Biochemist: The target is the molybdopterin synthase sulfur carrier subunit: MIKVLFFAQTRELVGVDSVDVEANFDTVESLRAHLAEQEGKWSLALEAGKLLAAVNQSIVPLETTLQDGDEVAFFPPVTGG

The starting antibody Fv, numbered sequentially along each chain, is: VH: QVQLTESGPGLVAPSQSLSITCTVSGFSLTNYSVHWVRQPPGKGLEWLVVIKIDGDEHYNSALKSRLSISKDNSKSQVFLKMNSLQTDDTAMYYCARGGEMDYWGQGTTLTVSS VL: DIELTQSPATLSVTPGDSVSLSCRASQSIDTDLHWYQQKSHESPRLLIKYASTLQSGIPSRFSGSGSGTDFTLSINSVETEDFGMYFCQQVDDLPRTFGGGTKLEIK

Modelled complex:
């Protein structure tokens, strides 16, 4: 299982704090694309290029490989002048 | 590079069946739904069917009795079948990626004529 | 099924004009509406998603607005490459449905 967390505007758009998914994804990008296909504003919340990801509390590129037991977080970039 | 390519028979006689294949590349059918849309010559777009990532299928209400969809994730192919063809089924048939339909194939023409 | 009514059916304009295209839904669809452009002999292209979000790669002269039943696609200062068909699509419910289209043509 992979635990997926959502923060800030990403959480507001998807309407949940977290989901659990089977560990059937090679990369963070494949997980992002899969989740973005859900009904509702998931594709808007998880749009590539406007999203940061972390695996086990470390910010990573979307190409990063995933393993069973990983914790993935999705959130928008911080806007700070 | 995301691509979708439709292939089909081109010309079919009335009352026969249509089989069209959408071959995709640059993305996985385990991560994106695929939609079929048709467009009769000089007319608008008509949504036909979606096959979702989990295999769920949802059909145009008026055409449900004549349509079926399936896919083979390992071959990156989606298959559309339509039975009991009539001349008003003549159209361009497109497949498109995902709920946003952000990438479309170039389409394949079906002509239903004796 | 949710019906979408697009108006006008045809809009004749000169390059440089600003225009608005209407899409009206038969019931509330919140903001669950996409806009597509289709040029002659081409496949449709996604312009606007969820009523107002501009798709990546689409020029900023395109914008969308509306919620509920009334939606508008606006083109600020039409360019010659913008002529063609425009379709709205609701994504609130299944089956998905398209509007009948608006043809944008040169005056």
């Amino acid at each position: 299982m992979i635990k997926v967390l959502f923060f800030a505007q990403t959480r507001e758009l998807v309407g949940v704090d977290s989901v659990d998914v089977e560990a059937n994804f090679d990369t963070v990008e494949s997980l992002r694309a899969h989740l973005a296909e859900q009904e509702g504003k998931w594709s808007l919340a998880l749009e590539a290029g406007k999203l940061l990801a972390a695996v086990n509390q470390s910010i990573v590129p979307l190409e990063t490989t995933l393993q069973d037991g990983d914790e993935v977080a999705f959130f928008p970039p911080v806007t700070g002048g | 590079q995301v691509q979708l390519t439709e292939s089909g028979p081109g010309l079919v006689a009335p009352s026969q069946s249509l089989s069209i294949t959408c071959t995709v590349s640059g993305f996985s059918l385990t991560n994106y739904s695929v939609h079929w849309v048709r467009q009769p010559p000089g007319k608008g777009l008509e949504w036909l069917v979606v096959i979702k990532i989990d295999g769920d299928e949802h059909y145009n209400s008026a055409l449900k009795s004549r349509l079926s969809i399936s896919k083979d994730n390992s071959k990156s192919q989606v298959f559309l079948k339509m039975n009991s063809l009539q001349t008003d089924d003549t159209a361009m048939y497109y497949c498109a990626r995902g709920g946003e339909m952000d990438y479309w194939g170039q389409g394949t023409t079906l002509t239903v004529s004796s | 099924d949710i019906e979408l009514t697009q108006s006008p059916a045809t809009l004749s304009v000169t390059p440089g004009d600003s225009v608005s295209l209407s899409c009206r839904a038969s019931q509330s669809i919140d903001t669950d509406l996409h806009w597509y452009q289709q040029k002659s002999h081409e496949s449709p292209r996604l312009l606007i998603k969820y009523a107002s979000t501009l798709q990546s790669g689409i020029p900023s002269r395109f914008s969308g607005s509306g919620s509920g039943t009334d939606f508008t696609l606006s083109i600020n200062s039409v360019e010659t490459e913008d002529f063609g068909m425009y379709f709205c699509q609701q994504v609130d419910d299944l089956p998905r449905t398209f509007g009948g289209g608006t043809k944008l043509e040169i005056k």

Structural biologist: All structures and binding effects here are computational predictions, with no experimental measurements behind them.

Biochemist: What does heavy-chain N31→I, in CDR-H1, do?

Structural biologist: It is predicted to be damaging. N31 rests against A33 and H34 on a target helix. Isoleucine trades a polar amide for a branched hydrocarbon, but the variant cannot be placed reliably on the target, so the cause is unclear. The starting design remains our reference, the best so far.

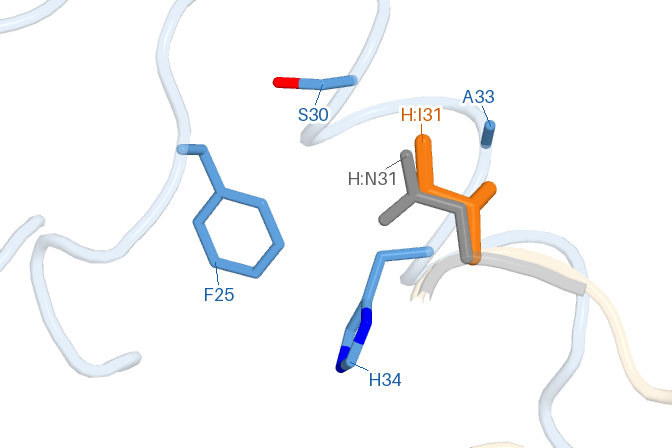
Heavy-chain N31→I laid onto the earlier pose near target F25, S30, A33 and H34, with the old side chain gray, the new one orange and target residues blue. Throughout, dashed lines are the polar contacts of just the one model drawn; the text goes by what most predictions agree on, which may be fewer bonds.

Biochemist: And heavy-chain E100→I, in CDR-H3?

Structural biologist: That is computed to be unfavorable. E100 lies against target S43 and hydrogen-bonds to it. The variant has no trustworthy pose, but an isoleucine side chain cannot make that bond, which may explain the loss.

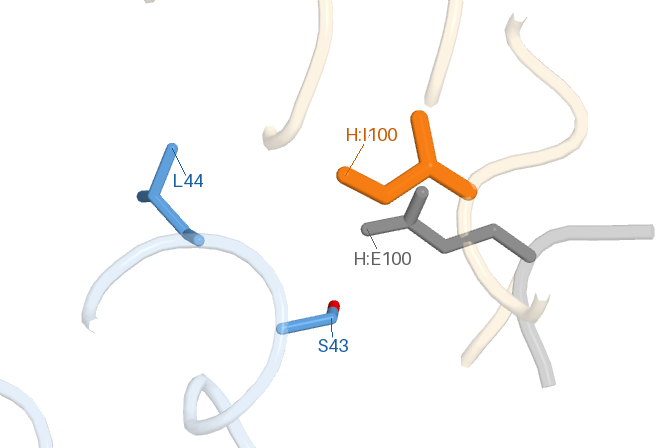
Heavy-chain E100→I beside target S43 and L44.

Biochemist: How does heavy-chain V34→L fare?

Structural biologist: It is predicted to be tolerated, with no real change. Neither valine nor the slightly larger leucine keeps in contact with the target from this CDR-H1 position. The reference keeps valine.

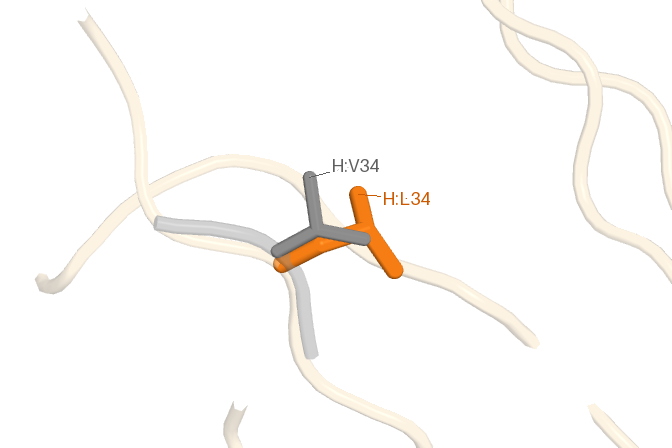
Heavy-chain V34→L, with no target residue close enough to draw.

Biochemist: What about its neighbor, heavy-chain S33→P?

Structural biologist: Proline is expected to reduce affinity. S33 hydrogen-bonds to target E37 through both backbone and side chain. The variant's placement is uncertain, but proline has neither a backbone NH nor a hydroxyl, so it probably cannot hold that carboxylate.

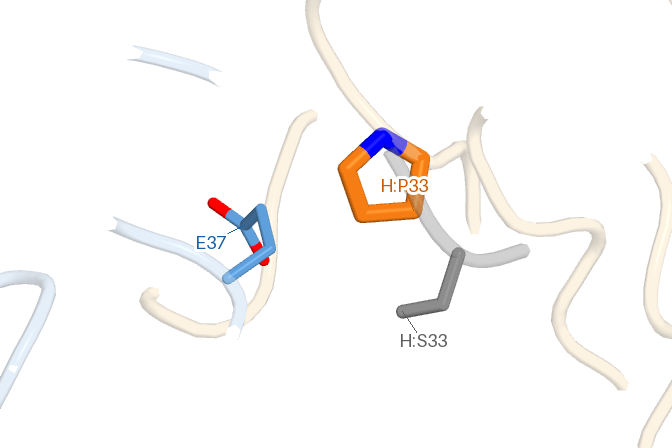
Heavy-chain S33→P next to target E37.

Biochemist: What happens with light-chain D32→N, in CDR-L1?

Structural biologist: Predicted binding stays about level. The salt bridge to target K41 becomes a hydrogen bond, and heavy-chain N31 loses touch with target H34. A neutral partner may suffice because light-chain D30 also pairs with that lysine. The mutation is not carried forward.

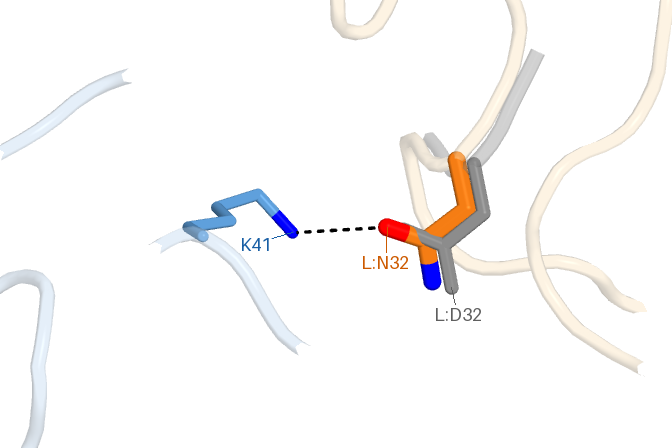
Light-chain D32→N facing target K41.

Biochemist: And heavy-chain G98→V, in CDR-H3?

Structural biologist: It is predicted to diminish binding sharply. G98 only grazes target E37, and the valine variant yields no dependable pose. A branched side chain may crowd this spot or disturb a loop shape that needs glycine's flexibility.

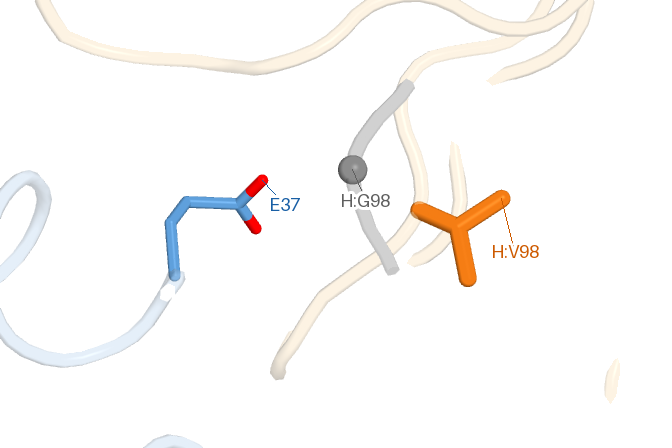
Heavy-chain G98→V laid onto the earlier pose beside target E37.

Biochemist: What comes of light-chain T53→W, in CDR-L2?

Structural biologist: This is predicted to be advantageous, and the variant becomes the reference. Both residues sit against target L44. The indole offers that helical leucine a broader nonpolar face, a plausible reason, although no new contact partner appears.

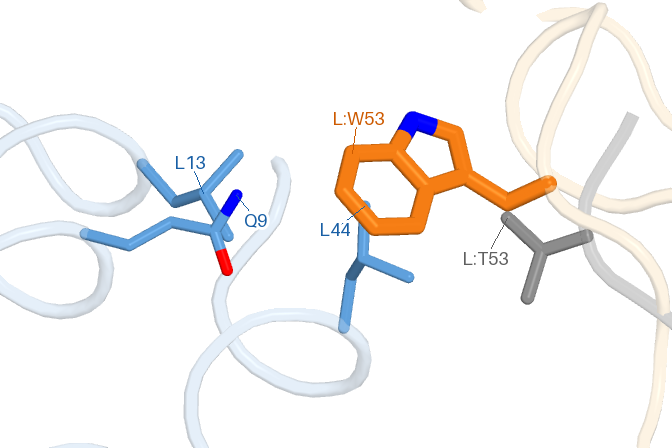
Light-chain T53→W near target Q9, L13 and L44.

Biochemist: How about heavy-chain Y32→Q, in CDR-H1?

Structural biologist: Glutamine is computed to be unfavorable. The tyrosine lies against target E37, which glutamine hardly reaches. Heavy-chain G99 loses its backbone hydrogen bond to E37, light-chain D32 loses its salt bridge to target K41, and heavy-chain E100 comes close to the like charge of target E47. New contacts from heavy-chain I53 and light-chain Y50 apparently fail to compensate, suggesting that the ring helps seat the interface.

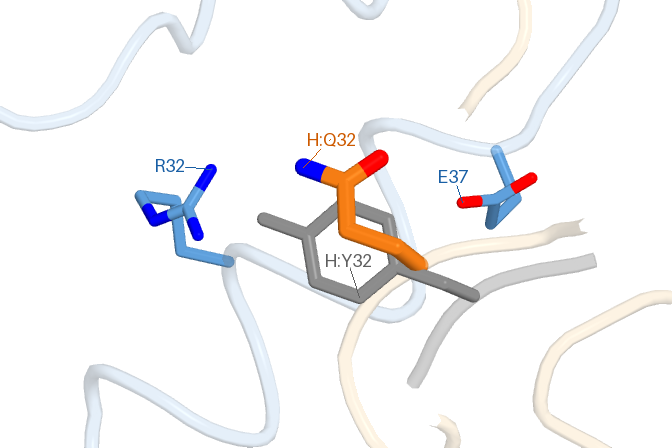
Heavy-chain Y32→Q near target R32 and E37.

Biochemist: Suppose heavy-chain E100→F comes with light-chain Y50→T, in CDR-L2?

Structural biologist: The pair is predicted to be damaging. F100 spreads over target S43, L44 and E47 but gives up the hydrogen bond to S43. T50 still meets target K41 and L44, without tyrosine's bond to the backbone of target G40. Heavy-chain S33 and K52 also lose their polar links to target E37 and E39, while heavy-chain I53 and light-chain W53 gain contacts. Extra packing seems a poor exchange for those links, though neither mutation can be blamed alone.

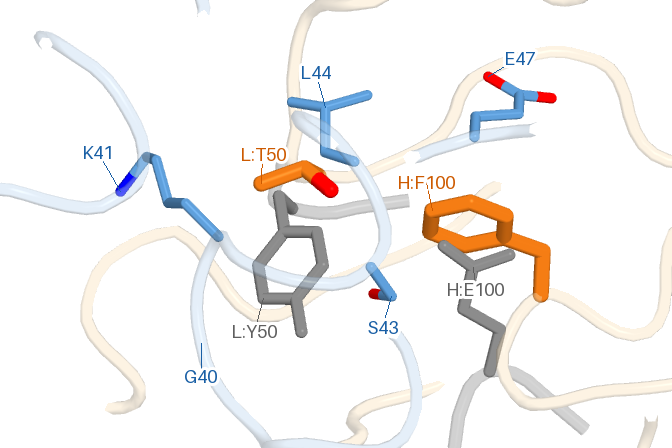
Light-chain Y50→T and heavy-chain E100→F around target G40, K41, S43, L44 and E47.

Biochemist: What does heavy-chain G98→T do?

Structural biologist: It is expected to reduce affinity. Threonine loses glycine's faint contact with target E37. The backbone bond from heavy-chain G99 to E37 also goes, as does the salt bridge from light-chain D32 to target K41. Threonine and valine both branch close to the backbone, which may distort this loop.

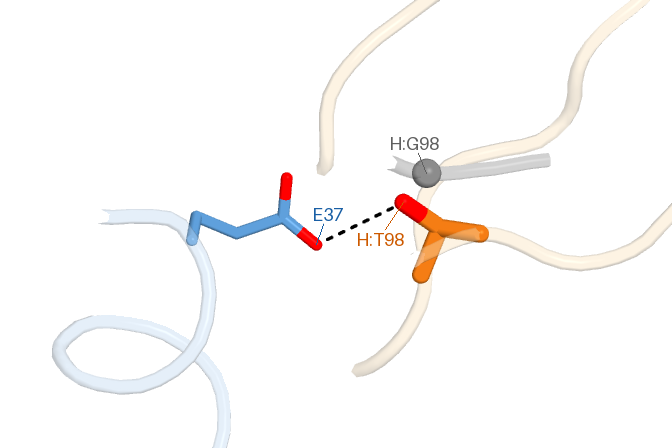
Heavy-chain G98→T near target E37.

Biochemist: And light-chain Y50→R?

Structural biologist: Arginine is computed to be strongly unfavorable. Y50 bonds to the target's G40 backbone and leans on its K41 and L44. No credible pose emerges for the variant, but losing the ring and putting a positive charge near K41 could both hurt.

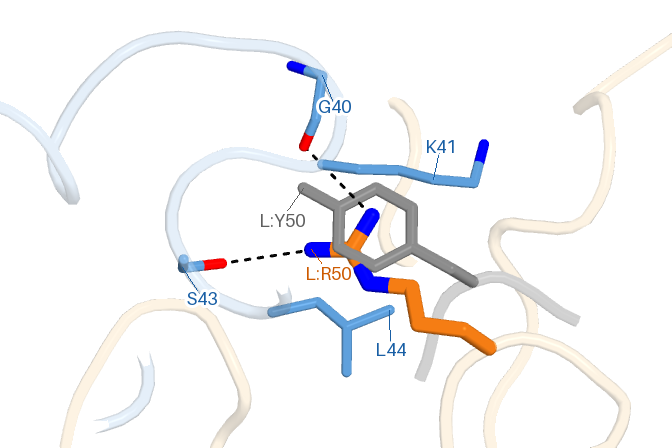
Light-chain Y50→R among target G40, K41, S43 and L44.

Biochemist: What about heavy-chain H58→Y, in CDR-H2, together with light-chain L94→F, in CDR-L3?

Structural biologist: Together they are predicted to boost binding, and both enter the reference. F94 reaches target E39, with which leucine has no lasting contact, perhaps by covering the glutamate's nonpolar stem. Heavy-chain position 58 makes no consistent target contact with either residue. The phenylalanine is the more visible explanation, but the two effects are not separated.

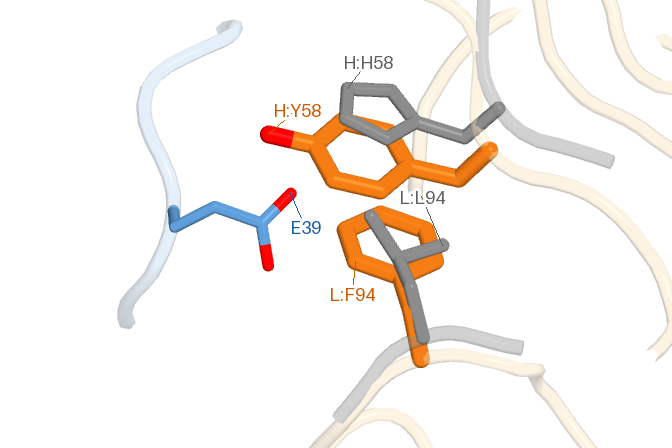
Light-chain L94→F and heavy-chain H58→Y, with target E39.

Biochemist: How does heavy-chain G99→H, in CDR-H3, fare?

Structural biologist: It is expected to enhance affinity, so this variant is the new reference. Histidine preserves glycine's backbone hydrogen bond to target E37 and adds packing against both E37 and E39. Unlike position 98 beside it, this site appears to have room, and a polar ring plausibly suits the acidic surroundings.

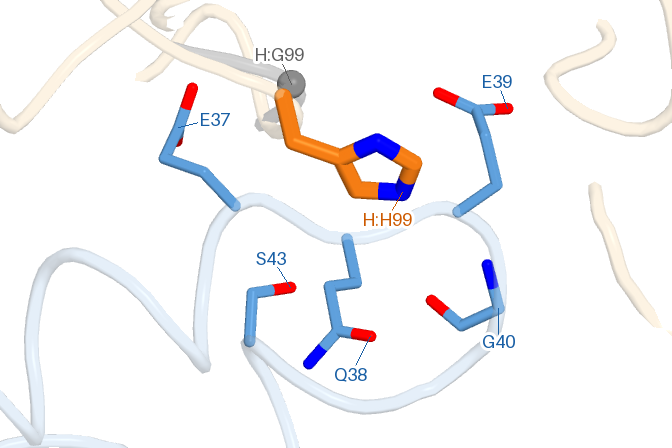
Heavy-chain G99→H near target E37, Q38, E39, G40 and S43.

Biochemist: What if light-chain W53→T restores the original residue?

Structural biologist: The reversal is predicted to be tolerated, leaving binding about the same. Threonine still touches target L44. Heavy-chain N31 trades contact with target A33 for a hydrogen bond to H34, light-chain Y50 gains a bond to target S43, and heavy-chain H99 slips off target E37. Tryptophan stays, but its earlier advantage may depend on the surrounding sequence.

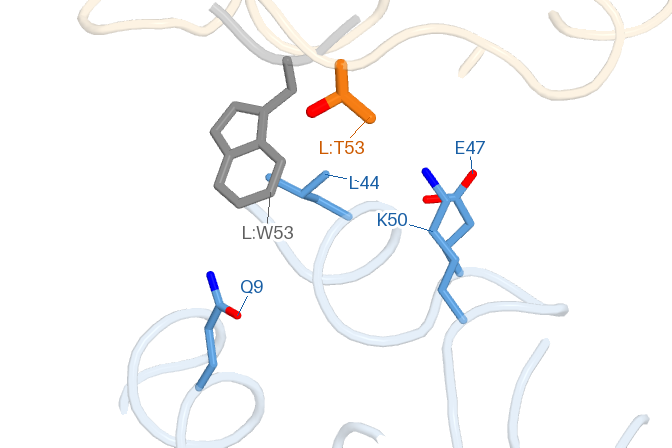
Light-chain W53→T near target Q9, L44, E47 and K50.

Biochemist: And light-chain Y50→I?

Structural biologist: This is predicted to diminish binding. Isoleucine maintains contact with target K41 and L44 but cannot bond to the G40 backbone, and heavy-chain H99 loses its packing against target E37. Every replacement tried for Y50 lacks its ring and long-reaching hydroxyl, so nonpolar contact alone seems insufficient.

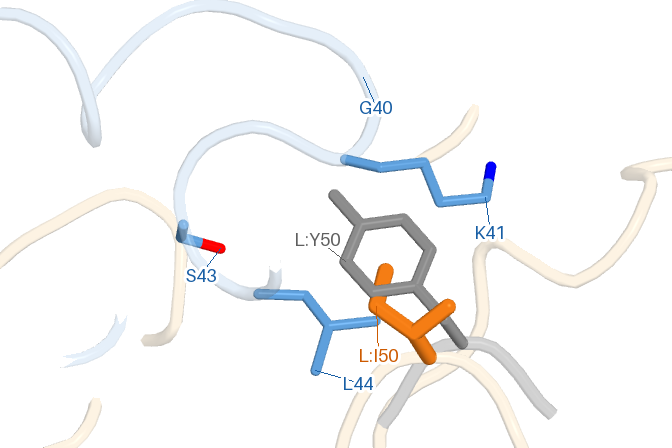
Light-chain Y50→I beside target G40, K41, S43 and L44.

Biochemist: What about heavy-chain I53→F, in CDR-H2, with heavy-chain E100→T?

Structural biologist: The combination is computed to be unfavorable. Phenylalanine meets the same target residues as isoleucine, H34 and E37. The short threonine only skims target S43, losing the hydrogen bond, and heavy-chain H99 no longer presses against E37. Losing the S43 bond would fit the other E100 variants, but F53 may contribute too.

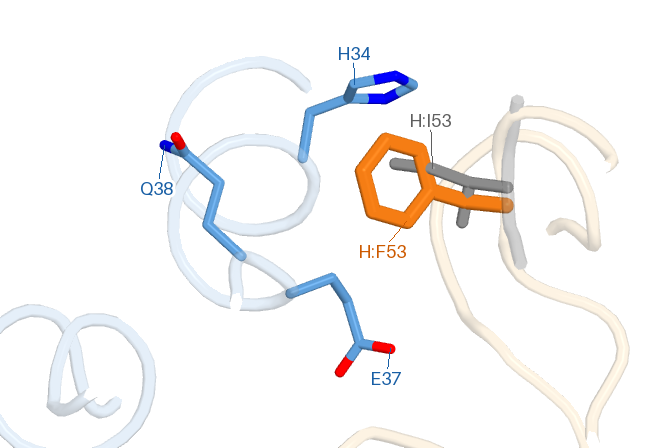
Heavy-chain I53→F near target H34, E37 and Q38.

Biochemist: And heavy-chain N31→Y with light-chain F94→R?

Structural biologist: Affinity is expected to fall. Y31 keeps asparagine's contact with target A33 and extends to S30. R94 replaces ring packing with a salt bridge to target E39, but light-chain R96 loses its own bridge there, so the arginines may be competing. Heavy-chain K52 gains a bond to the backbone of target E37, while heavy-chain I53 loses contact with that residue. Either mutation could be responsible.

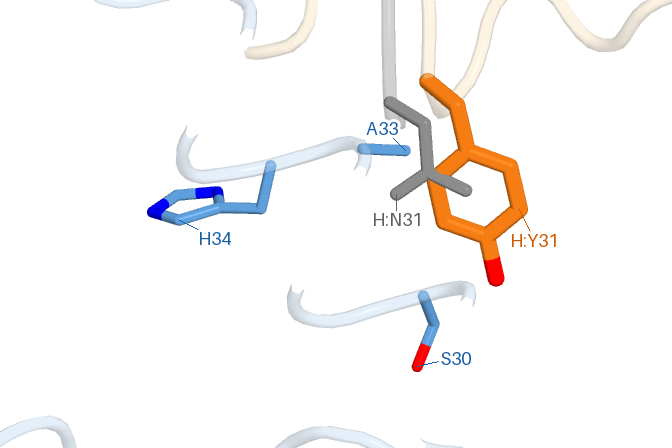
Heavy-chain N31→Y beside target S30, A33 and H34.

Biochemist: What does light-chain V91→P, in CDR-L3, do?

Structural biologist: It is computed to be neutral. Valine and proline both just brush target E39, so little seems to depend on this side chain. Light-chain Y50 gains a hydrogen bond to target S43 without evident benefit, and the reference keeps valine.

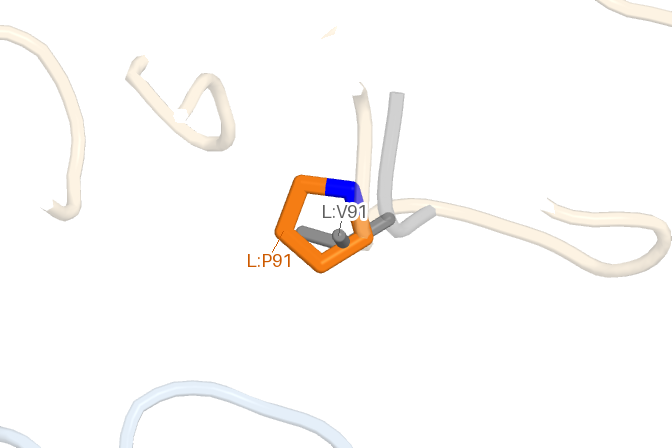
Light-chain V91→P, with no target residue near enough to show.

Biochemist: Which design is best overall?

Structural biologist: The one carrying heavy-chain H58→Y and G99→H with light-chain T53→W and L94→F. It is predicted to bind far better than the starting design, and its modelled interface is moderately confident. Its sequence is: VH: QVQLTESGPGLVAPSQSLSITCTVSGFSLTNYSVHWVRQPPGKGLEWLVVIKIDGDEYYNSALKSRLSISKDNSKSQVFLKMNSLQTDDTAMYYCARGHEMDYWGQGTTLTVSS VL: DIELTQSPATLSVTPGDSVSLSCRASQSIDTDLHWYQQKSHESPRLLIKYASWLQSGIPSRFSGSGSGTDFTLSINSVETEDFGMYFCQQVDDFPRTFGGGTKLEIK

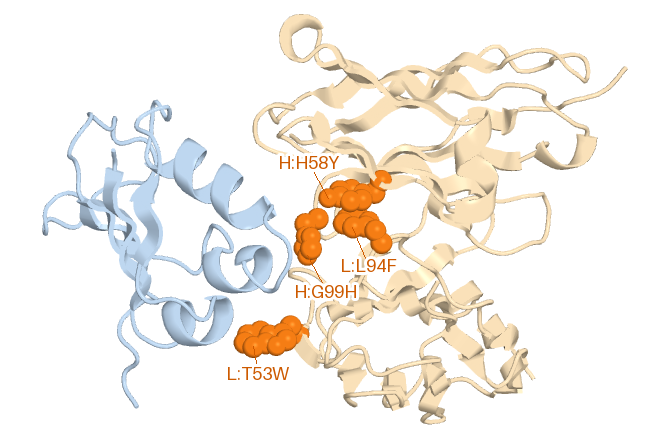
The final complex, with the target pale blue, the binder pale orange and the side chains that differ from the start as orange spheres.

Biochemist: So what does this target want from a binder?

Structural biologist: The predictions favor polar anchors along the target's E37 to E47 stretch, with rings packed around them. Target E37 takes hydrogen bonds from heavy-chain S33 and the backbone of H99, flanked by Y32 and I53. Target E39 pairs with heavy-chain K52 and light-chain R96, and accommodates the rings of heavy-chain H99 and light-chain F94. Target K41 suits acidic or polar partners at light-chain positions 30 to 32, and target E47 pairs with light-chain K49.

The predictions also favor glutamate at heavy-chain 100 for target S43, and tyrosine at light-chain 50, which both bonds to target G40 and covers K41 and L44. Light-chain 53 accepts tryptophan against L44, though threonine does about as well in the improved design.

They disfavor branched side chains at heavy-chain 98, proline at heavy-chain 33, losing the ring at heavy-chain 32, arginine at light-chain 50 and, more tentatively, bulky replacements for heavy-chain N31. Added bulk looks most useful where it leaves the existing hydrogen bonds and salt bridges intact.